Q: The target is the exodeoxyribonuclease 7 small subunit from Acidaminococcaceae: MKNIKFEEALALLEENVKKLESGTLPLEESLDVFKEGVELSKVCFTKLNSVKQEVQKIVPQNDGEFVLTSFGVED

The starting nanobody, numbered sequentially, is: QVQLVESGGGLVQAGGSLRLSCAASGSLSNILGMGWYRQAPGKQRELVAAIYDGGQTNYADSVKGRFTISRDNAKNTVYLQMNSLKPGDTAVYYCNLILSDGGLLSDYWGQGTQVTVSS

Predicted starting complex, target first:
């Protein structure tokens, strides 16, 4: 997913939010759409952080917790 | 296994038109989007156009009004109609596919097709 542009990730995230807000999806399908949204949100934040340079100290996490650290949220 | 087959590139004079096609085949999960990126020599790859499973489209500002993306869901094929071509549109055009399998996202890319617009 690193080769996907921010504007694509954002557009897909907007569509996923609309699907969930419709209230029409079966539970299992809603869970898949939610997982997609989490992944797309991570892509969006990674692209934004790349633009903001290294002024923030970001602690890389193999399990994805870096997003919370990037926004100043402690574990 | 996923395969993308691109066609329709070539040499065209400025003001002319080309139509690119990209057919997806293989083990296709849920297709979230199909589209086209391009890369000119010495430049970064940029999004040209995309169409998403909800029908929303996304175009680069430089191609709005000239390029139209469409898809045939029965054939899992995306098309890019490129009109009023300019020398600045010269690039390798890459087909792109975004799949979801159980909520896990994967992106796939074609080999690229050359589009050359002569003045």
């Amino acid at each position: 997913m690193k080769n996907i542009k921010f504007e694509e990730a954002l557009a897909l995230l907007e569509e996923n939010v609309k699907k969930l807000e419709s209230g029409t999806l079966p539970l299992e399908e809603s869970l898949d759409v939610f997982k997609e949204g989490v992944e797309l949100s991570k892509v969006c934040f990674t692209k934004l952080n790349s633009v903001k340079q290294e002024v923030q100290k970001i602690v890389p996490q193999n399990d994805g917790e870096f997003v919370l650290t990037s926004f100043g949220v402690e574990d | 296994q996923v395969q993308l087959v691109e066609s329709g590139g070539g040499l065209v004079q400025a003001g002319g038109s080309l139509r690119l096609s990209c057919a997806a085949s293989g083990s296709l999960s849920n297709i979230l989007g199909m589209g086209w990126y391009r890369q000119a020599p010495g430049k970064q790859r940029e999004l040209v156009a995309a169409i998403y499973d909800g029908g929303q489209t996304n175009y680069a500002d430089s191609v709005k009004g000239r390029f139209t993306i469409s898809r045939d869901n029965a054939k899992n094929t995306v098309y890019l109609q490129m009109n009023s071509l300019k020398p600045g549109d010269t690039a390798v055009y890459y087909c792109n596919l975004i799949l979801s399998d159980g909520g896990l996202l994967s992106d796939y890319w074609g080999q690229g097709t050359q589009v050359t617009v002569s003045s």

A: Every structure and outcome here is a computed prediction, not a laboratory measurement.

Q: The first mutant changes binder glutamine 56 to arginine and aspartate 107 to glutamate. In CDR2, Gln56 grazes target Ala11 and Glu15; in CDR3, Asp107 hydrogen-bonds to target Met1's backbone and touches Ile4. Is binding worse?

A: No, it is predicted to be better, making this the incumbent. Arg56 forms salt bridges with target Glu14 and Glu15, while the longer Glu107 hydrogen-bonds to the backbone of target Met1, Lys2 and Asn3. Either change could be responsible.

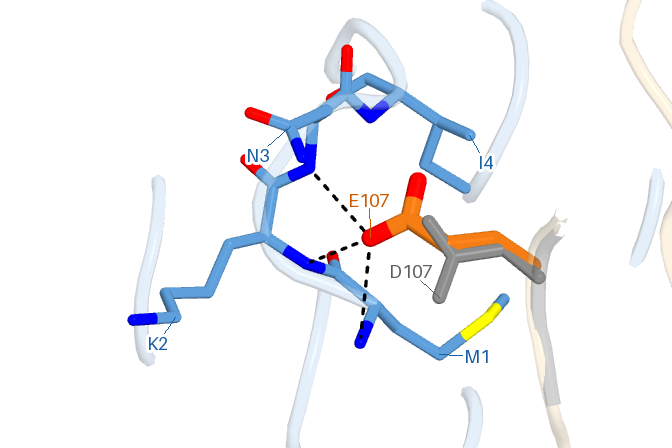
Aspartate 107 to glutamate beside target Met1 through Ile4, with the old side chain gray, the new orange and the target blue. In every panel, a dashed line is a polar contact in that particular model; the text follows the consensus of the predictions, so the two can differ.

Q: Suppose we change alanine 50 to histidine and serine 100 to arginine. Ala50 brushes target Glu8, and Ser100 hydrogen-bonds to target Glu36. What happens?

A: Binding would probably weaken greatly, and no reliable pose emerges. Either larger side chain may crowd the interface.

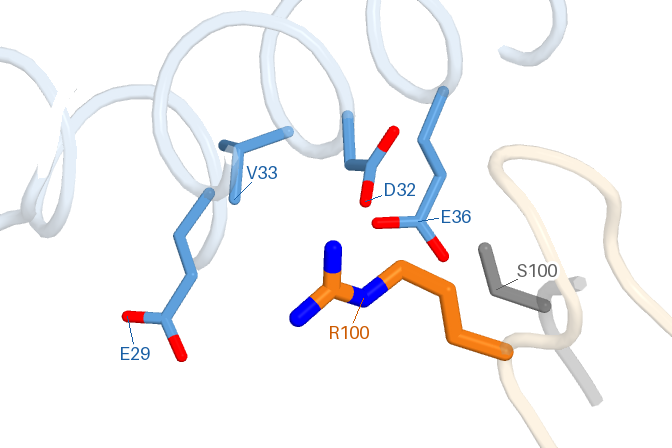
Serine 100 to arginine near target Asp32 and Glu36.

Q: What happens with arginine 56 to histidine and glycine 103 to arginine? Arg56 pairs with target Glu14 and Glu15; Gly103 skims target Asp32, Lys35, Glu36 and Glu39.

A: Predicted binding deteriorates sharply, leaving the arrangement uncertain. Shorter, mostly neutral histidine may lose the salt bridges, or CDR3 may need glycine's flexibility.

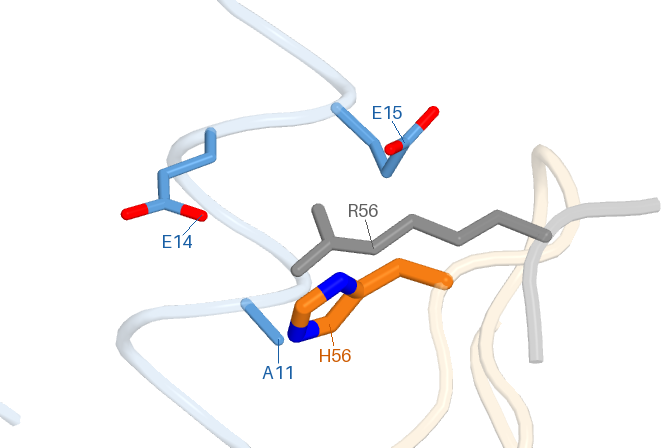
Arginine 56 to histidine near target Glu14 and Glu15.

Q: Does arginine 56 to asparagine with isoleucine 98 to tryptophan outperform the incumbent? Arg56 has those salt bridges, and Ile98 rests against target Met1 and Leu12.

A: No, it is predicted to underperform badly, with no dependable placement. Asparagine lacks the charge, and tryptophan may overfill a hydrophobic spot.

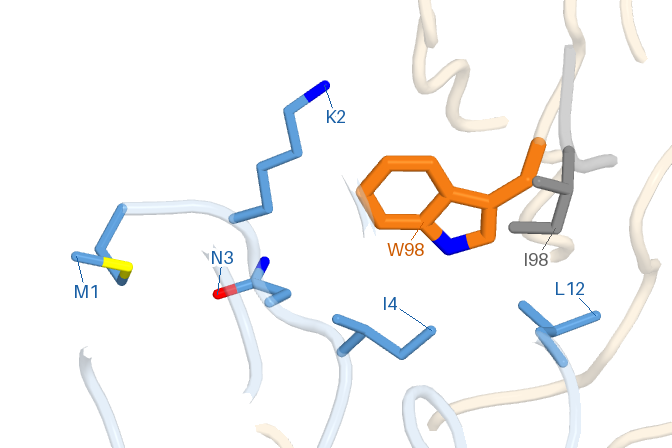
Isoleucine 98 to tryptophan near target Met1, Ile4 and Leu12.

Q: Do tyrosine 52 to isoleucine and leucine 105 to isoleucine make it stick better? Tyr52 lies against target Ala11, Leu12 and Glu15; Leu105 against target Met1, Glu36, Glu39 and Leu40.

A: No, expected binding is far worse and the pose unresolved. Both positions remain hydrophobic, so shape may matter at one or both.

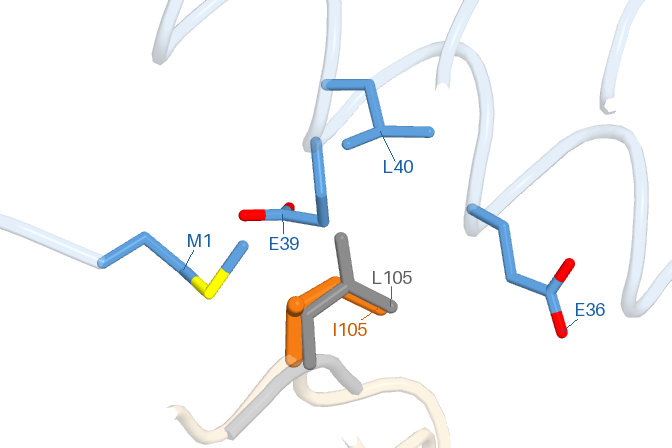
Leucine 105 to isoleucine, overlaid on the incumbent's pose near target Met1 and Leu40.

Q: Is binding worse with glycine 102 to aspartate and leucine 105 to aspartate? Gly102 grazes target Asp32 and Lys35, while Leu105 sits between target Met1 and Leu40.

A: Yes, the prediction is much worse, with no trustworthy complex. Added acids plausibly repel this acidic surface, and Leu105's packing is sacrificed.

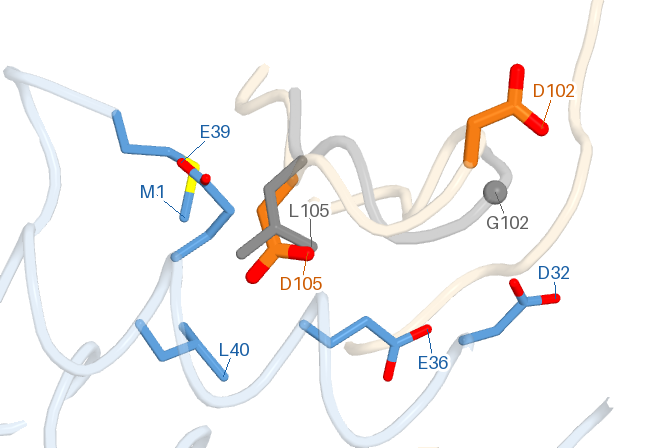
Both aspartate changes, overlaid on the incumbent's pose near target Asp32, Glu36 and Glu39.

Q: Suppose we change arginine 56 to leucine and serine 100 to alanine, replacing the partners of target Glu14, Glu15 and Glu36. What follows?

A: Binding would probably weaken severely, and the docking is unclear. Neither replacement side chain can hydrogen-bond, though which loss matters more is unknown.

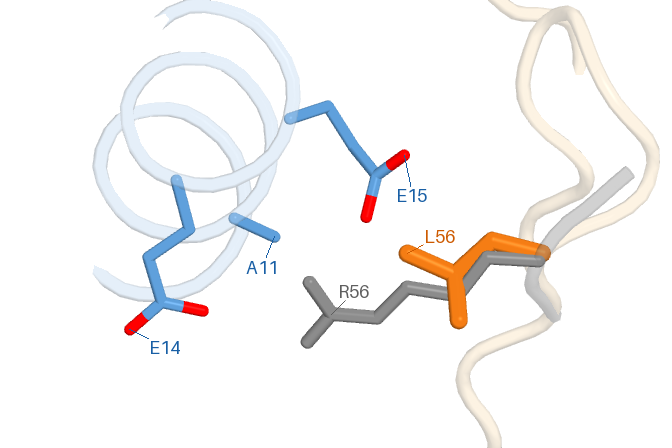
Arginine 56 to leucine, overlaid on the incumbent's pose near target Glu14 and Glu15.

Q: What happens with leucine 32 to isoleucine alone? This CDR1 leucine leans on target Glu36.

A: Binding probably deteriorates drastically, with no convincing pose. That single contact hardly explains it; branching nearer the backbone might disturb the loop.

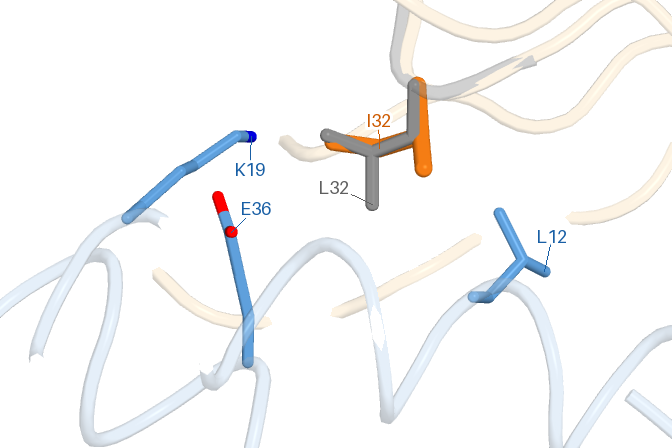
Leucine 32 to isoleucine, overlaid on the incumbent's pose near target Glu36.

Q: Does leucine 32 to tyrosine with tyrosine 52 to methionine outperform the incumbent? The originals touch target Glu36 and target Ala11, Leu12 and Glu15, respectively.

A: No, it falls far behind in the prediction and finds no clear placement. A ring may not fit at 32, or may be missed at 52.

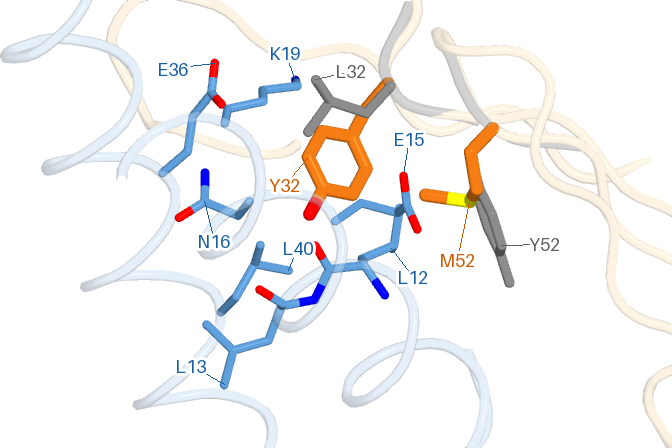
Leucine 32 to tyrosine and tyrosine 52 to methionine, overlaid on the incumbent's pose near target Leu12, Glu15 and Glu36.

Q: Do aspartate 53 to tyrosine and glutamate 107 to isoleucine improve things? Asp53 forms a salt bridge with target Lys19, and Glu107 holds the target's N-terminal backbone.

A: No, modelled binding is much worse and the geometry uncertain. Removing either carboxylate could cost a polar anchor.

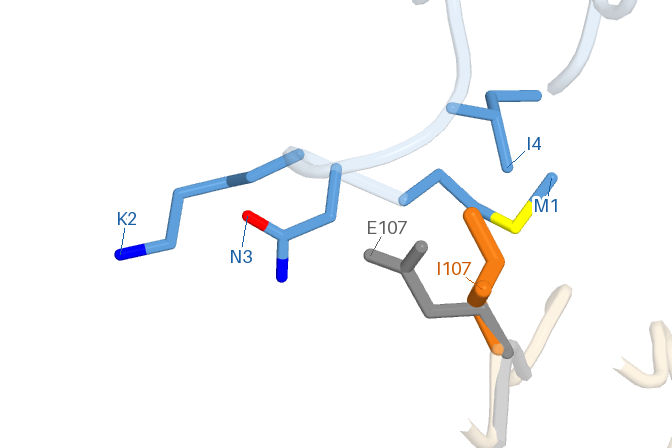
Glutamate 107 to isoleucine, overlaid on the incumbent's pose near target Met1 through Ile4.

Q: Is leucine 105 to arginine worse? The leucine contacts target Met1, Glu36, Glu39 and Leu40.

A: Yes, it is predicted to be far worse, without a credible pose. Despite the neighboring glutamates, this site seems to need leucine's hydrophobic fit more than a complementary charge.

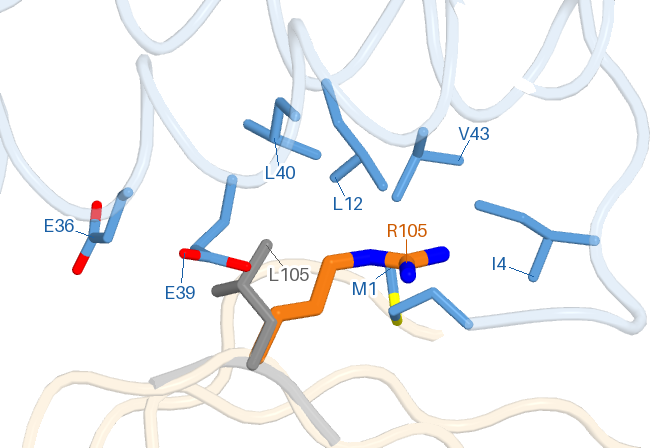
Leucine 105 to arginine, overlaid on the incumbent's pose near target Met1, Glu36, Glu39 and Leu40.

Q: Suppose we change asparagine 96 to serine and glycine 103 to lysine. Asn96 grazes target Ile4, and Gly103 skims the target helix around Glu36. What happens?

A: Binding would likely weaken greatly, with no settled arrangement. Such light contacts don't explain it, although both mutants replacing Gly103 suggest a possible constraint on loop shape.

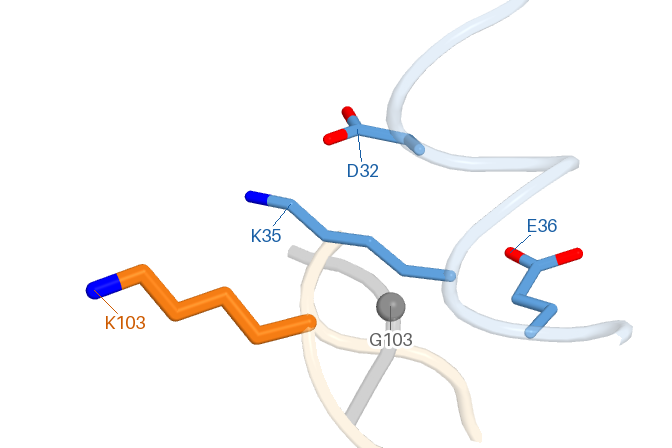
Glycine 103 to lysine, overlaid on the incumbent's pose near target Asp32, Lys35 and Glu36.

Q: What happens with asparagine 30 to serine and glycine 102 to glutamine? Asn30 brushes target Glu36, and Gly102 target Asp32 and Lys35.

A: Binding probably stays level, so the incumbent remains. Ser30 makes no lasting contact and Gln102 only skims the same residues, suggesting both are peripheral.

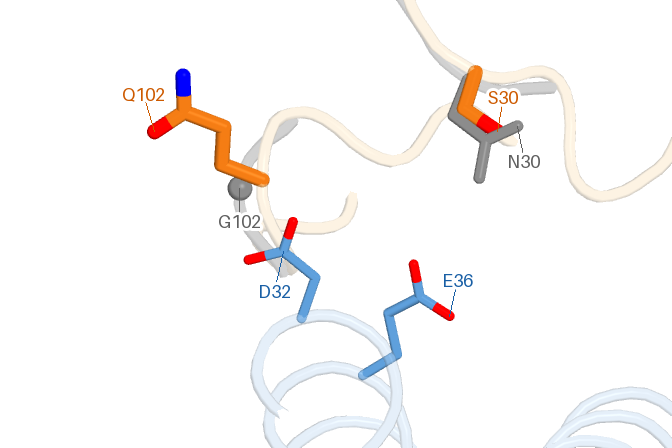
Asparagine 30 to serine and glycine 102 to glutamine near target Asp32 and Glu36.

Q: Does tyrosine 52 to leucine outperform the incumbent? The ring covers target Ala11, Leu12 and Glu15.

A: No, it is predicted to underperform heavily, with no reliable docking. This isolates position 52, where a broad ring seems to suit the helix better than any aliphatic replacement tried.

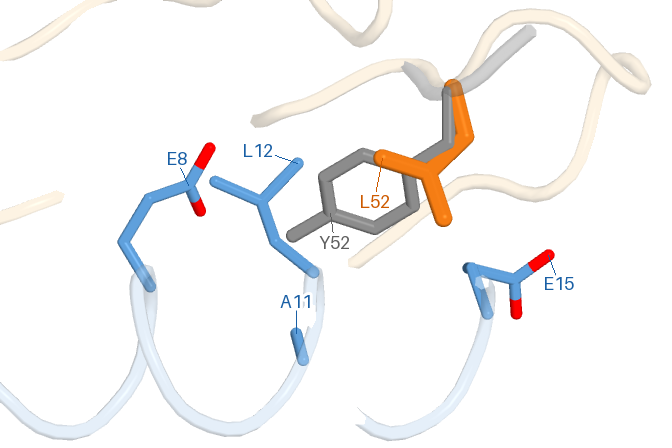
Tyrosine 52 to leucine, overlaid on the incumbent's pose near target Ala11, Leu12 and Glu15.

Q: Does glutamate 107 to tyrosine make it stick better? The glutamate hydrogen-bonds to the backbone of target Met1, Lys2 and Asn3.

A: No, expected binding is far worse and the pose unresolved. A carboxylate can accept several backbone hydrogen bonds at once, which tyrosine probably cannot reproduce.

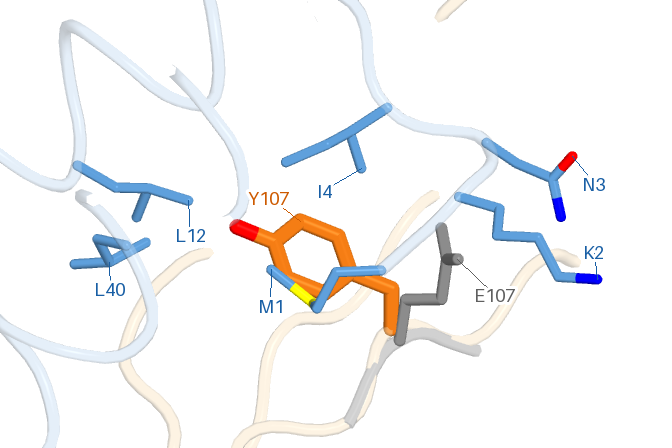
Glutamate 107 to tyrosine, overlaid on the incumbent's pose near target Met1 through Ile4.

Q: Is leucine 104 to histidine worse? This CDR3 leucine has no consistent target contact.

A: No, it is predicted to be better and becomes the incumbent. His104 hydrogen-bonds to target Glu39, as does the binder's Leu105 backbone now. A polar donor apparently puts an idle position to use and may steady the loop.

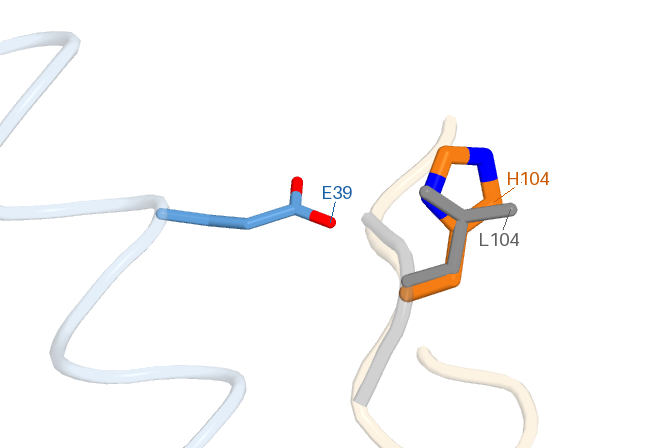
Leucine 104 to histidine beside target Glu39.

Q: Suppose we change asparagine 58 to aspartate. This CDR2 residue lightly touches target Glu7 and Glu8. What happens?

A: Binding would likely improve, and the change is kept. Asp58 merely grazes target Ala11, while binder Trp109 regains contact with target Ile4. The contacts don't explain why an acid helps near these glutamates.

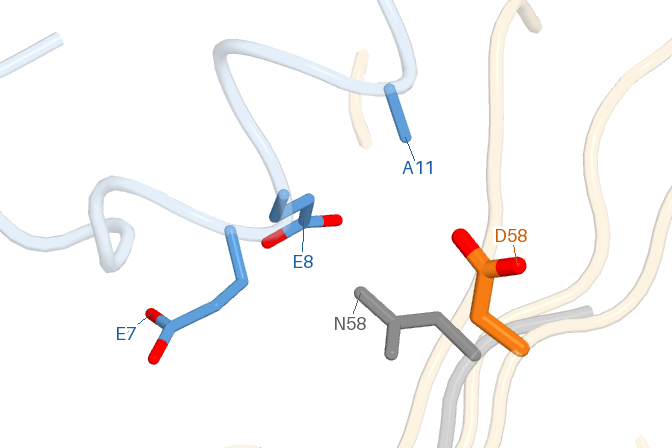
Asparagine 58 to aspartate near target Glu7, Glu8 and Ala11.

Q: What happens with asparagine 96 to tyrosine? In the current incumbent, Asn96 hydrogen-bonds to target Glu8.

A: Predicted binding deteriorates sharply, so the change is dropped. Tyr96 keeps that bond and presses against Glu8, but binder Trp109 loses target Ile4. The ring may shift the interface, though these contacts hardly account for so large a decline.

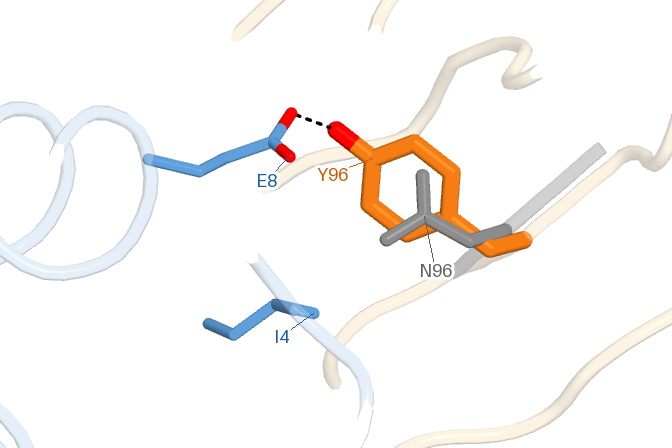
Asparagine 96 to tyrosine near target Ile4 and Glu8.

Q: Which design is best overall?

A: The one carrying Arg56, Asp58, His104 and Glu107. It is predicted to bind far better than the start, with moderate confidence in its interface: QVQLVESGGGLVQAGGSLRLSCAASGSLSNILGMGWYRQAPGKQRELVAAIYDGGRTDYADSVKGRFTISRDNAKNTVYLQMNSLKPGDTAVYYCNLILSDGGHLSEYWGQGTQVTVSS

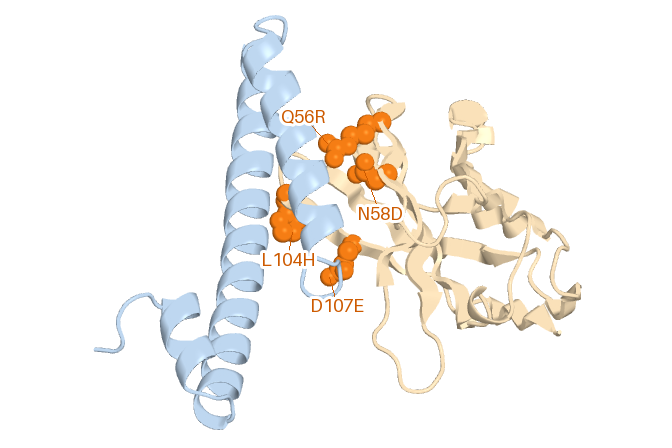
The final complex, with the target pale blue, the binder pale orange and the changed side chains as orange spheres.

Q: What does this target want from a binder?

A: The predictions favor precisely shaped hydrophobic contacts surrounded by polar partners. Binder Tyr52 supplies a ring against the target helix at Leu12, while Leu32, Ile98 and Leu105 provide aliphatic packing. Glu107's carboxylate holds the target's N-terminal backbone, and framework residues Tyr37, Arg45, Leu47 and Trp109, never varied, contact the target between Asn3 and Glu8.

For the target's glutamates, the favored design offers a positive charge, Arg56, to Glu14 and Glu15, and hydrogen-bond donors Asn96, Ser100 and His104 to Glu8, Glu36 and Glu39. Binder Asp53 pairs with target Lys19, and Asp58 helps for unclear reasons. Support for positions 53, 56, 98 and 100 rests on contacts and paired changes only.

The predictions argue against reshaping Leu32, removing the ring at 52, charging 105, or placing tyrosine at 96 or 107. Although the target surface is acidic, adding positive charge indiscriminately is not favored.